Substitutions in a minibinder against a Bacillota AAA domain-containing protein

The target was an AAA domain-containing protein from Bacillota.

Target sequence: MNYFVEGLQGSGKSTLVDKLSKLKTDCCTVKEGDYSQIELAWCAYMDEQTYQDKLNTYPDMKDIIEANTYKENDKRIVCYTKIRTDNRDFYKDLEQYEIYNGRVSYEDFKQIVFTRLKAWNQDNMIYECSLFQNIVEDMILYRCASDDEIIDFYKSIRETLSDKDYHVFYLKADDIVGNLNVIRKERSDDKGNEIWFPLMIDYFDNSPYAKEKGLKGEDALIGHFIHRQELELKICKEIFPDKCTVISSKNYSDDELSE

Starting binder sequence: GRNRPFTDDDVHDLVMKLLRDFPDRGLIANLLALFYAMADISELKSDEDLEDYKEKVIDNLDDYFEDYSDVLKEAVRIVIKAVVEGMIKMLRQ

Folding the sequences together gives this model.
């Protein structure tokens, strides 16, 4: 069986992944930036011609690029963040081929998600953020999709996954602001200067969604997280009722993880 | 600890401790590129080496992040200081 660990930022997803890997001893986890059949975050997704053009653009890096590239049908997936180089142009160039942050058309984004989910054939994997967070965030912030559009998309995902063996653990934050305050403190320097939260506000403020809605700042970002959890919980209940276990963030027992 | 060299993974892990779940991956990749360009990380063996490394990374920040907003540059500056402080703490253990 495969497992998806989902929930808002600060819900304790990485802690649950570590716990599940110890309870499900035949399962493997996917490290951020490694190849995944589900997740494309931290990876460049390109056709064969574009890939060959990149090998020609960076001829001194050909061997290390090839060593970090995976093939899916006619596509090449380059795990470019695993490649050490001092060529700043390389990272900036390859990041343009991520599927998130509006890098591909909305139609191509949906088609890439469906094509990869249909081809998914791994077993005994533990995935983090792969089924909900990264997709839902992109659809809201960069595609300005309505809740109804997102729900309809997840109905199609459910159908595409109908022959797959998986379970979803959703970490529900009972106190979203409280969970955010913990992560804000953890992602600050020793003097209390915040790092992560101002970056998240800036990312949100510059999103197509925030601009279209005239939304800005901390309260608007918190409102977005509240909305995202409500929508994701609705998806769990209405689309995945037999595949999803909702547990309280940072307040759950091993008995709740028996699936 | 003290008797093993730093690796690229030590820098990566310190950066990710501060920036995981941040969706602008281009910013993070560019920051890692800056760290990797300013030293052979395995040659950083003393507090003085790490202070010199911090200074060199900060001195090149504006070049690497010239297209980025002042908010992003200030956050990156704080990350650089926190990462190198983390390395100093690891060296002393």
């Amino acid at each position: 069986m495969n497992y998806f660990v989902e929930g808002l930022q600060g819900s304790g997803k990485s802690t649950l992944v570590d716990k599940l890997s110890k309870l499900k001893t035949d399962c493997c986890t996917v490290k951020e930036g490694d190849y995944s059949q589900i997740e494309l975050a931290w990876c460049a997704y390109m056709d064969e011609q574009t890939y060959q053009d990149k090998l020609n653009t960076y001829p001194d890096m050909k061997d290390i690029i090839e060593a970090n590239t995976y093939k899916e049908n006619d596509k090449r997936i380059v795990c470019y963040t695993k490649i050490r180089t001092d060529n700043r142009d390389f990272y900036k160039d390859l990041e343009q081929y991520e599927i998130y942050n509006g890098r591909v058309s909305y139609e191509d984004f949906k088609q890439i998600v469906f094509t990869r989910l249909k081809a998914w054939n791994q077993d005994n994997m533990i995935y983090e953020c792969s089924l909900f967070q990264n997709i839902v965030e992109d659809m809201i912030l960069y595609r300005c999709a309505s809740d109804d559009e997102i729900i309809d998309f997840y109905k199609s995902i459910r159908e595409t996954l109908s022959d797959k063996d998986y379970h979803v653990f959703y970490l529900k934050a009972d106190d979203i602001v409280g969970n955010l305050n913990v992560i804000r403190k953890e992602r600050s320097d020793d003097k209390g200067n915040e790092i992560w939260f101002p970056l998240m506000i800036d990312y949100f403020d510059n999103s197509p969604y925030a601009k279209e809605k005239g939304l800005k700042g901390e309260d608007a970002l918190i409102g977005h997280f509240i909305h995202r959890q409500e929508l994701e919980l609705k998806i769990c209940k209405e689309i995945f009722p037999d595949k999803c276990t909702v547990i309280s963030s940072k307040n759950y027992s091993d008995d709740e993880l028996s699936e | 600890g003290r008797n093993r060299p730093f690796t690229d993974d030590d820098v990566h892990d310190l950066v990710m401790k501060l920036l995981r779940d941040f969706p602008d991956r281009g910013l993070i990749a560019n920051l890692l590129a800056l760290f990797y360009a300013m030293a052979d990380i395995s040659e950083l063996k003393s507090d003085e080496d790490l202070e010199d490394y911090k200074e060199k990374v900060i001195d090149n920040l504006d070049d690497y992040f010239e297209d980025y907003s002042d908010v992003l540059k200030e956050a990156v500056r704080i990350v650089i200081k926190a990462v190198v402080e983390g390395m100093i703490k690891m060296l002393r253990q």

All structures and binding changes described here were predicted by computation, not observed in experiments.

1. Step 1, L19E with R25Q, had a strongly unfavorable predicted effect on binding. Binder Leu19 had lightly touched target Arg187, Ile195, Trp196 and Leu199, while binder Arg25 had rested against target Ala41 and Trp42. The variant could not be placed reliably, so a penalty for putting charge beside that largely hydrophobic patch was only one possible cause.

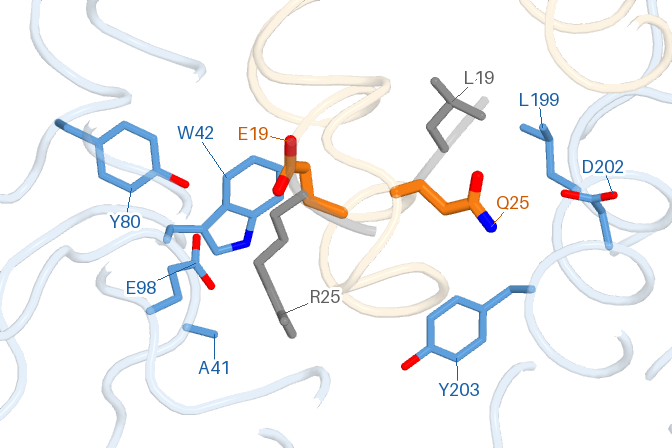
R25Q and L19E, overlaid on the earlier design's pose near target Ala41, Trp42 and Leu199, with old side chains gray, new ones orange and target residues blue. Throughout, dashed lines are the polar contacts of just the one model drawn; the text follows the consensus of the predictions, so the two can differ.

2. A75F left the design about as good a predicted binder as the parent sequence, which was retained. In binder helix 4, Ala75 had contacted target Leu199. Phenylalanine also reached target Pro198, but binder Val71 lost contact with target Asp202, perhaps offsetting the gain.

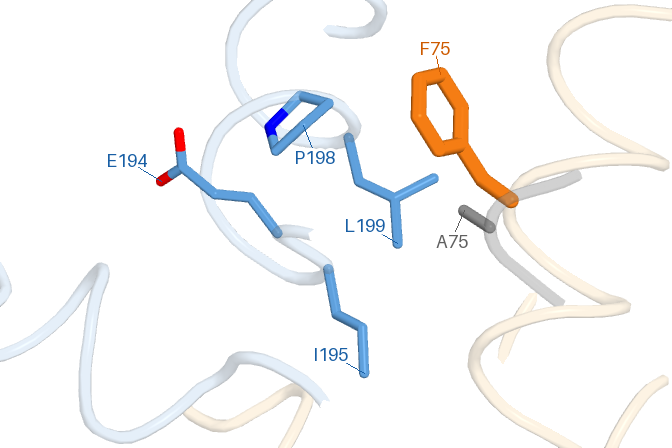
A75F beside target Ile195, Pro198 and Leu199.

3. Modelling placed V79A above the parent sequence, and the substitution was carried forward. Both valine and alanine at this helix 4 position lay against target Ile195. Binder Glu85 no longer sat near the like-charged target Asp190, suggesting that the smaller side chain let the helix settle more favorably.

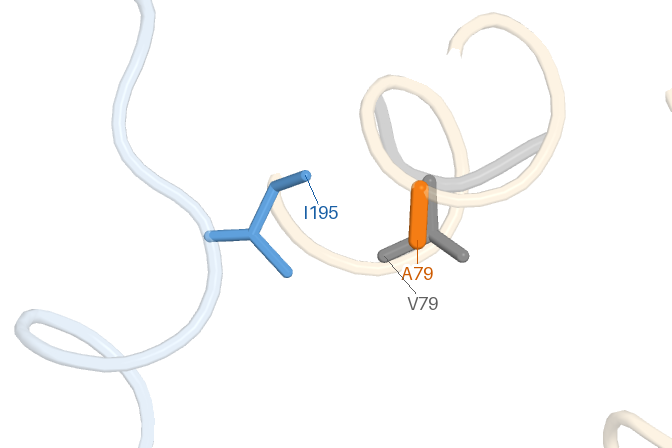
V79A beside target Ile195.

4. The combination of D8E, D13Y, M16I and A82V was neutral for predicted binding and was not kept. Binder Ile16 added target Glu32 to its position's contact with target Trp42, and binder Val82 met target Asp189 and Ile195 more fully than alanine had. Against these gains, binder Glu8 lacked the aspartate's salt bridge to target Arg84. Neither residue at binder position 13 engaged the target consistently.

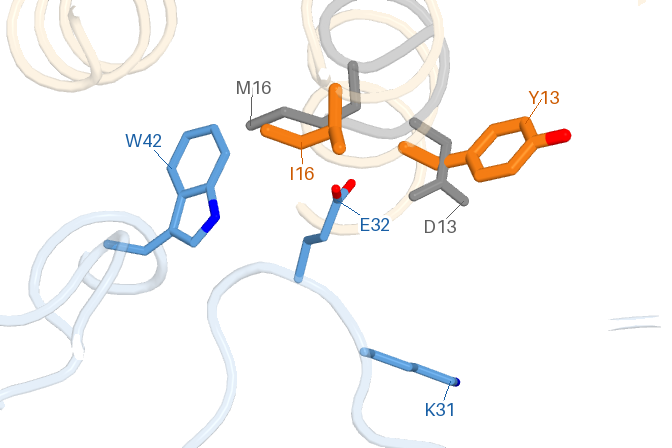
M16I and D13Y with target Lys31, Glu32 and Trp42.

5. D24I with A79F gave a much weaker predicted binder and was discarded. In the binder loop, Ile24 replaced an acid near target Glu95 and contacted target Leu199 and Tyr203. Binder Phe79 still met target Ile195, but binder Leu18 lost that contact, and binder Arg20 lost its backbone hydrogen bond to target Arg187. Crowding at position 79 would fit step 3, although neither substitution was tested alone.

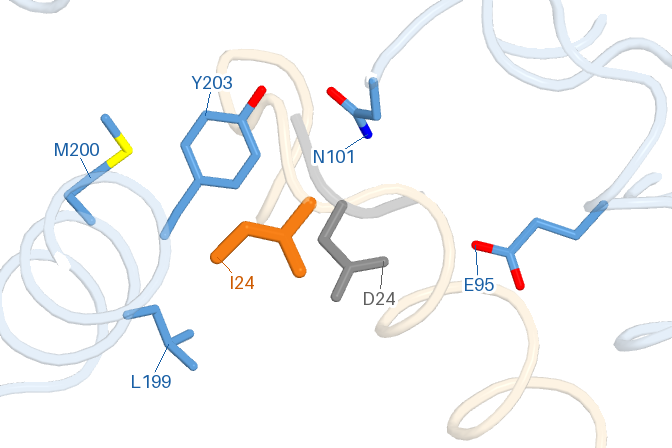
D24I among target Glu95, Leu199 and Tyr203.

6. The prediction for D21V fell far below the parent sequence, so aspartate stayed. Binder loop residue Asp21 had contacted target Gln9 and hydrogen-bonded to target Gln133, despite lying near the target's acidic Glu32 and Glu128. Valine touched target Gln9 and Trp196 but lost the bond, implying that polar pairing here outweighed any relief of charge repulsion.

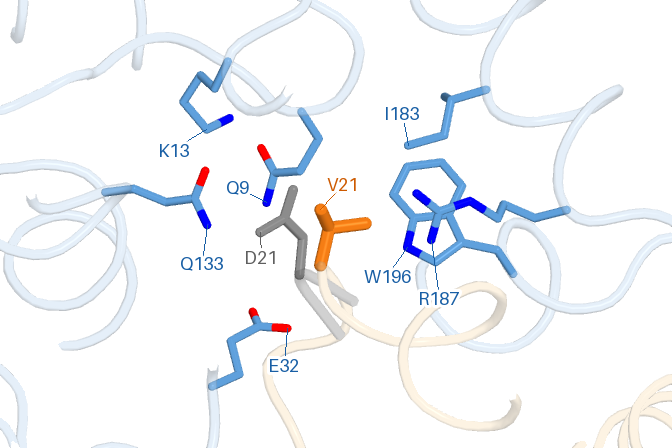
D21V among target Gln9, Glu32, Gln133 and Trp196.

7. M16Y with R25W had a neutral computed effect and was not adopted. Binder Tyr16 kept methionine's contact with target Trp42 and added a hydrogen bond to target Glu32. Binder Trp25 covered target Ala41, Trp42 and Glu98 as arginine had, but lacked its hydrogen bond to target Asn134. The two changes may have cancelled.

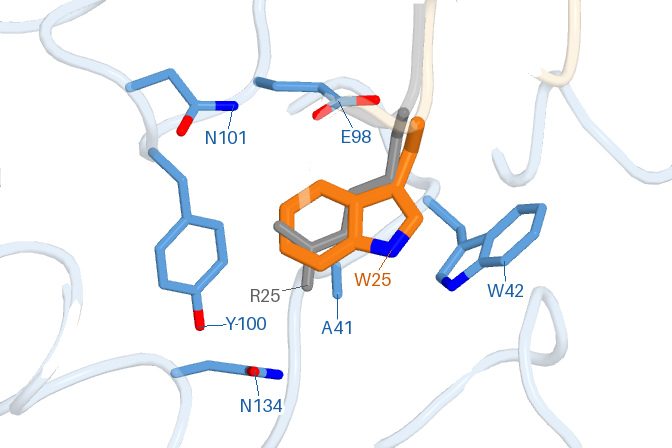
R25W beside target Ala41, Trp42, Glu98 and Asn134.

8. D8K with A29N produced a stronger predicted binder, which became the parent sequence. In binder helix 2, Asn29 preserved alanine's contact with target Tyr91 and added a hydrogen bond to target Tyr80, a pairing suited to an amide. Binder Lys8 stayed against target Arg84 without the former salt bridge. Elsewhere, binder Asp21 gained a salt bridge to target Arg187, and binder Tyr36 reached target Thr85 and Asp86. Neither substitution could be credited alone.

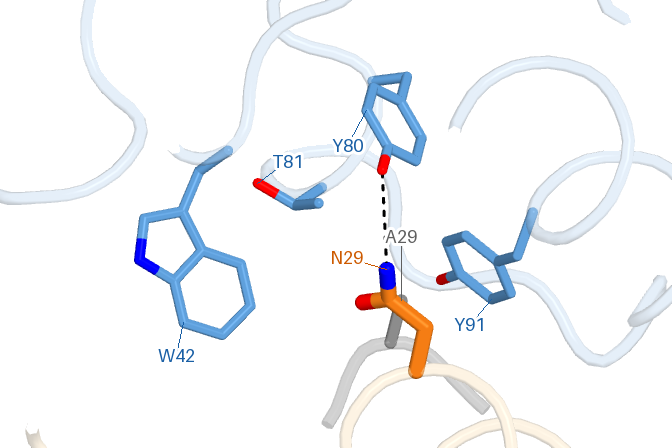
A29N beside target Tyr80 and Tyr91.

9. Together, L19P, G26S, A33V and Y36Q were predicted to rank far below the parent sequence and were dropped. Binder Ala33 had contacted target Arg88 and Tyr91, and binder Tyr36 had covered target Arg84 to Asp86, whereas binder Leu19 and Gly26 had made only glancing contacts. No dependable binding arrangement emerged. Proline may have disrupted binder helix 1, but the cause was not isolated.

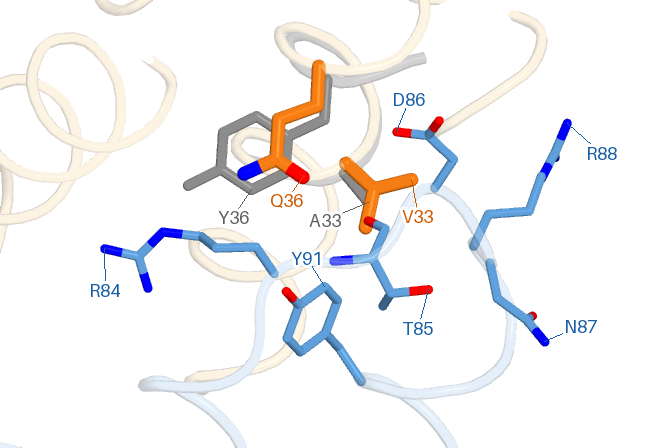
A33V and Y36Q with target Arg84, Asp86, Arg88 and Tyr91.

10. The modelled effect of A37R with D63T was neutral, and the parent sequence stood. Binder Arg37 formed a salt bridge with target Asp86, which alanine had only grazed. Binder Thr63 gave up the aspartate's salt bridge to target Arg88, so one charge pair apparently replaced another.

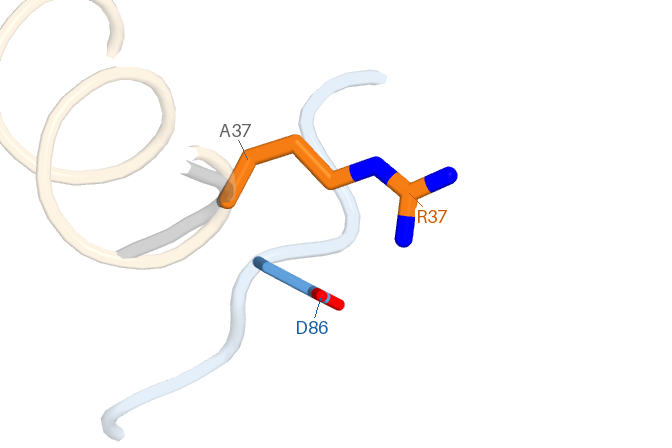
A37R beside target Asp86.

11. L27Y with Y64F yielded a comparable predicted binder and was set aside. Binder Tyr27 made fuller contact with target Leu199 than leucine had. Binder Phe64 lay against target Arg88 just as tyrosine had, suggesting that the hydroxyl at this position contributed little.

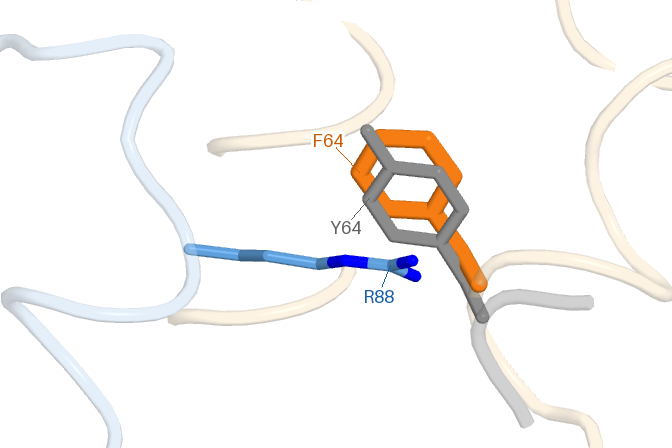
Y64F beside target Arg88.

12. Computation put the combination of M16L, N29G, L72F and K89R below the parent sequence, which was kept. Binder Gly29 lost the hydrogen bond to target Tyr80 and most contact with target Tyr91. Binder Phe72 retained target Leu199 but lost target Asp202, and the salt bridge between binder Arg25 and target Glu98 disappeared. These losses were plausible contributors, since binder Leu16 and Arg89 preserved their respective interactions with target Trp42 and Asp190.

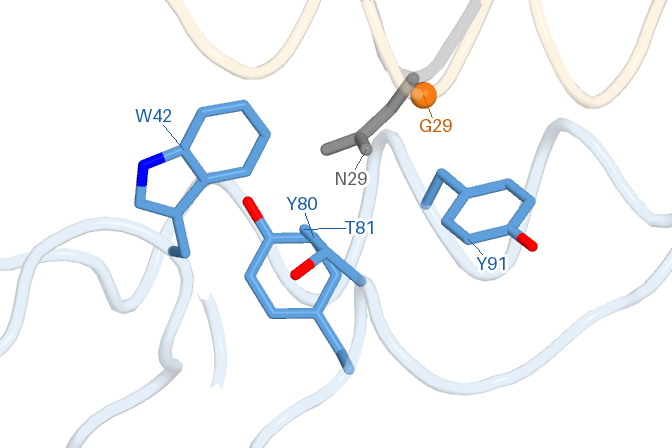
N29G near target Tyr80 and Tyr91.

13. A37R with Y64W was predicted to be neutral for binding and was not retained. Binder Arg37 again turned a marginal contact with target Asp86 into a salt bridge. Binder Trp64 stayed against target Arg88 and added a backbone hydrogen bond to it, but binder Asp63 lost its salt bridge to that arginine, possibly balancing the gains.

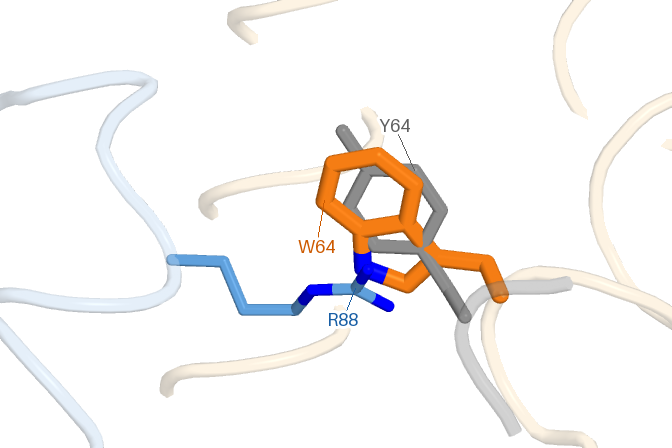
Y64W beside target Arg88.

14. L18Q left an about equally good predicted binder, and leucine remained. Binder Leu18 had leaned on target Arg187 and Ile195. Glutamine kept the latter contact and made a backbone hydrogen bond to the former, indicating that this helix 1 position tolerated a polar side chain.

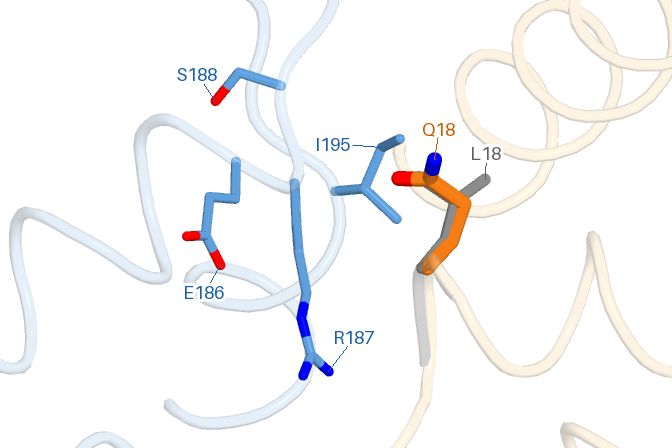
L18Q beside target Arg187 and Ile195.

15. P23T with Y36E was modelled far below the parent sequence and was rejected. Binder Pro23 had made a backbone hydrogen bond to target Asn101 and nestled against target Met200 and Tyr203, whereas threonine made only faint contacts. Binder Glu36 scarcely reached target Arg84, Thr85 and Asp86, which tyrosine had covered. Losing either ring, or proline's restraint on the loop, could have been responsible.

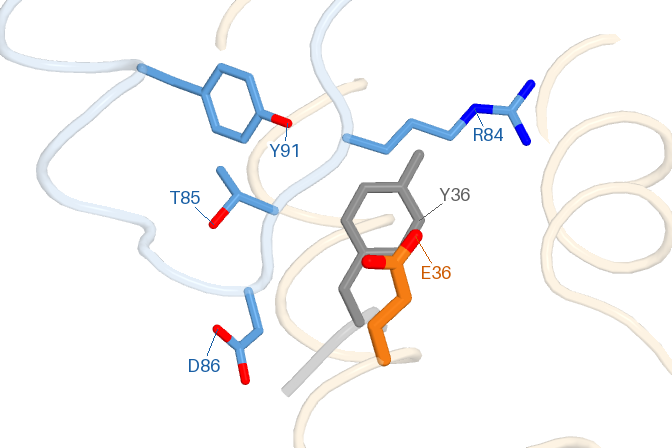
Y36E near target Arg84, Thr85 and Asp86.

16. The joint effect of K8R, L18Y, L72V and A75I was favorable for predicted binding, and all four entered the parent sequence. Where lysine had only rested against target Arg84, binder Arg8 also hydrogen-bonded to its backbone and formed a salt bridge with target Asp86. Binder Tyr18 added target Ser188 to leucine's contacts, and binder Val72 kept target Leu199 and Asp202. Binder Ile75 extended beyond target Leu199 to the hydrophobic Ile195 and Pro198. The individual contributions were not separated.

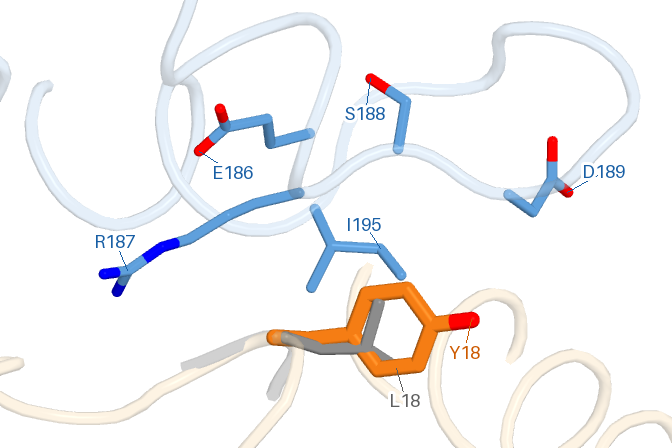
L18Y beside target Arg187, Ser188 and Ile195.

17. The prediction placed G26Y level with the parent sequence, so glycine was kept. Binder Gly26 had hardly touched target Glu95, whereas tyrosine lay across target Tyr91, Lys92 and Glu95. Binder Asn29 lost its hydrogen bond to target Tyr80, which may have offset the added contact.

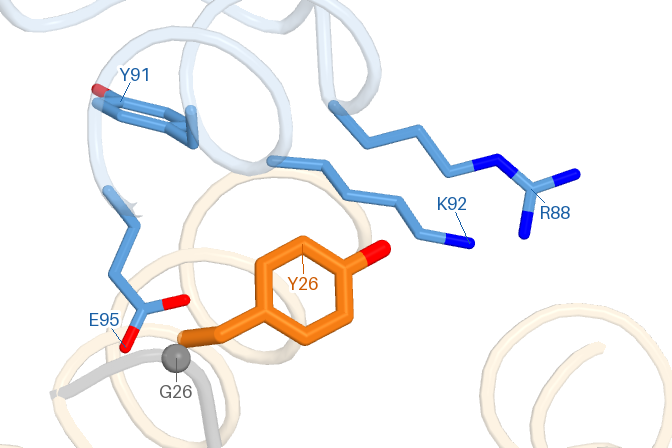
G26Y beside target Tyr91, Lys92 and Glu95.

The best design came from step 16. It differed from the start by D8R, L18Y, A29N, L72V, A75I and V79A, and was predicted to bind far better, with a confidently modelled interface.

Final sequence: GRNRPFTRDDVHDLVMKYLRDFPDRGLINNLLALFYAMADISELKSDEDLEDYKEKVIDNLDDYFEDYSDVVKEIVRIAIKAVVEGMIKMLRQ

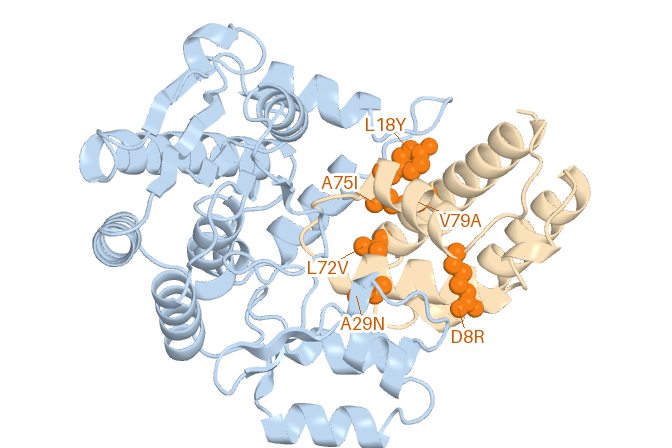
The final complex, with the target pale blue, the binder pale orange and side chains that differ from the start as orange spheres.

Overall, the predictions favored preserving the binder's first interhelical loop, with polar Asp21 facing target Gln133 and the rings of Phe22 and Pro23 against target Met200 and Tyr203. Along target Ile195, Pro198 and Leu199, they favored aliphatic residues at binder positions 72, 75 and 78 and a small one at 79. Binder Met16, Arg25 and Ile28 supplied the nonpolar surface around target Trp42.

The favored design also paired binder Arg8 and aromatic Tyr36 with target Arg84 to Asp86, binder Tyr18 with target Arg187 and Ser188, and the amide of binder Asn29 with target Tyr80. Binder Arg25, Asp63 and Lys89 complemented the charges of target Glu98, Arg88 and Asp190, respectively.

The clearest binder substitution to avoid was D21V. On evidence from combinations only, the predictions also disfavored glutamate or proline at binder position 19, glycine at 29, phenylalanine at 79, and removal of the rings at 23 and 36. Added contacts often brought no predicted benefit when an existing hydrogen bond or salt bridge was lost in exchange.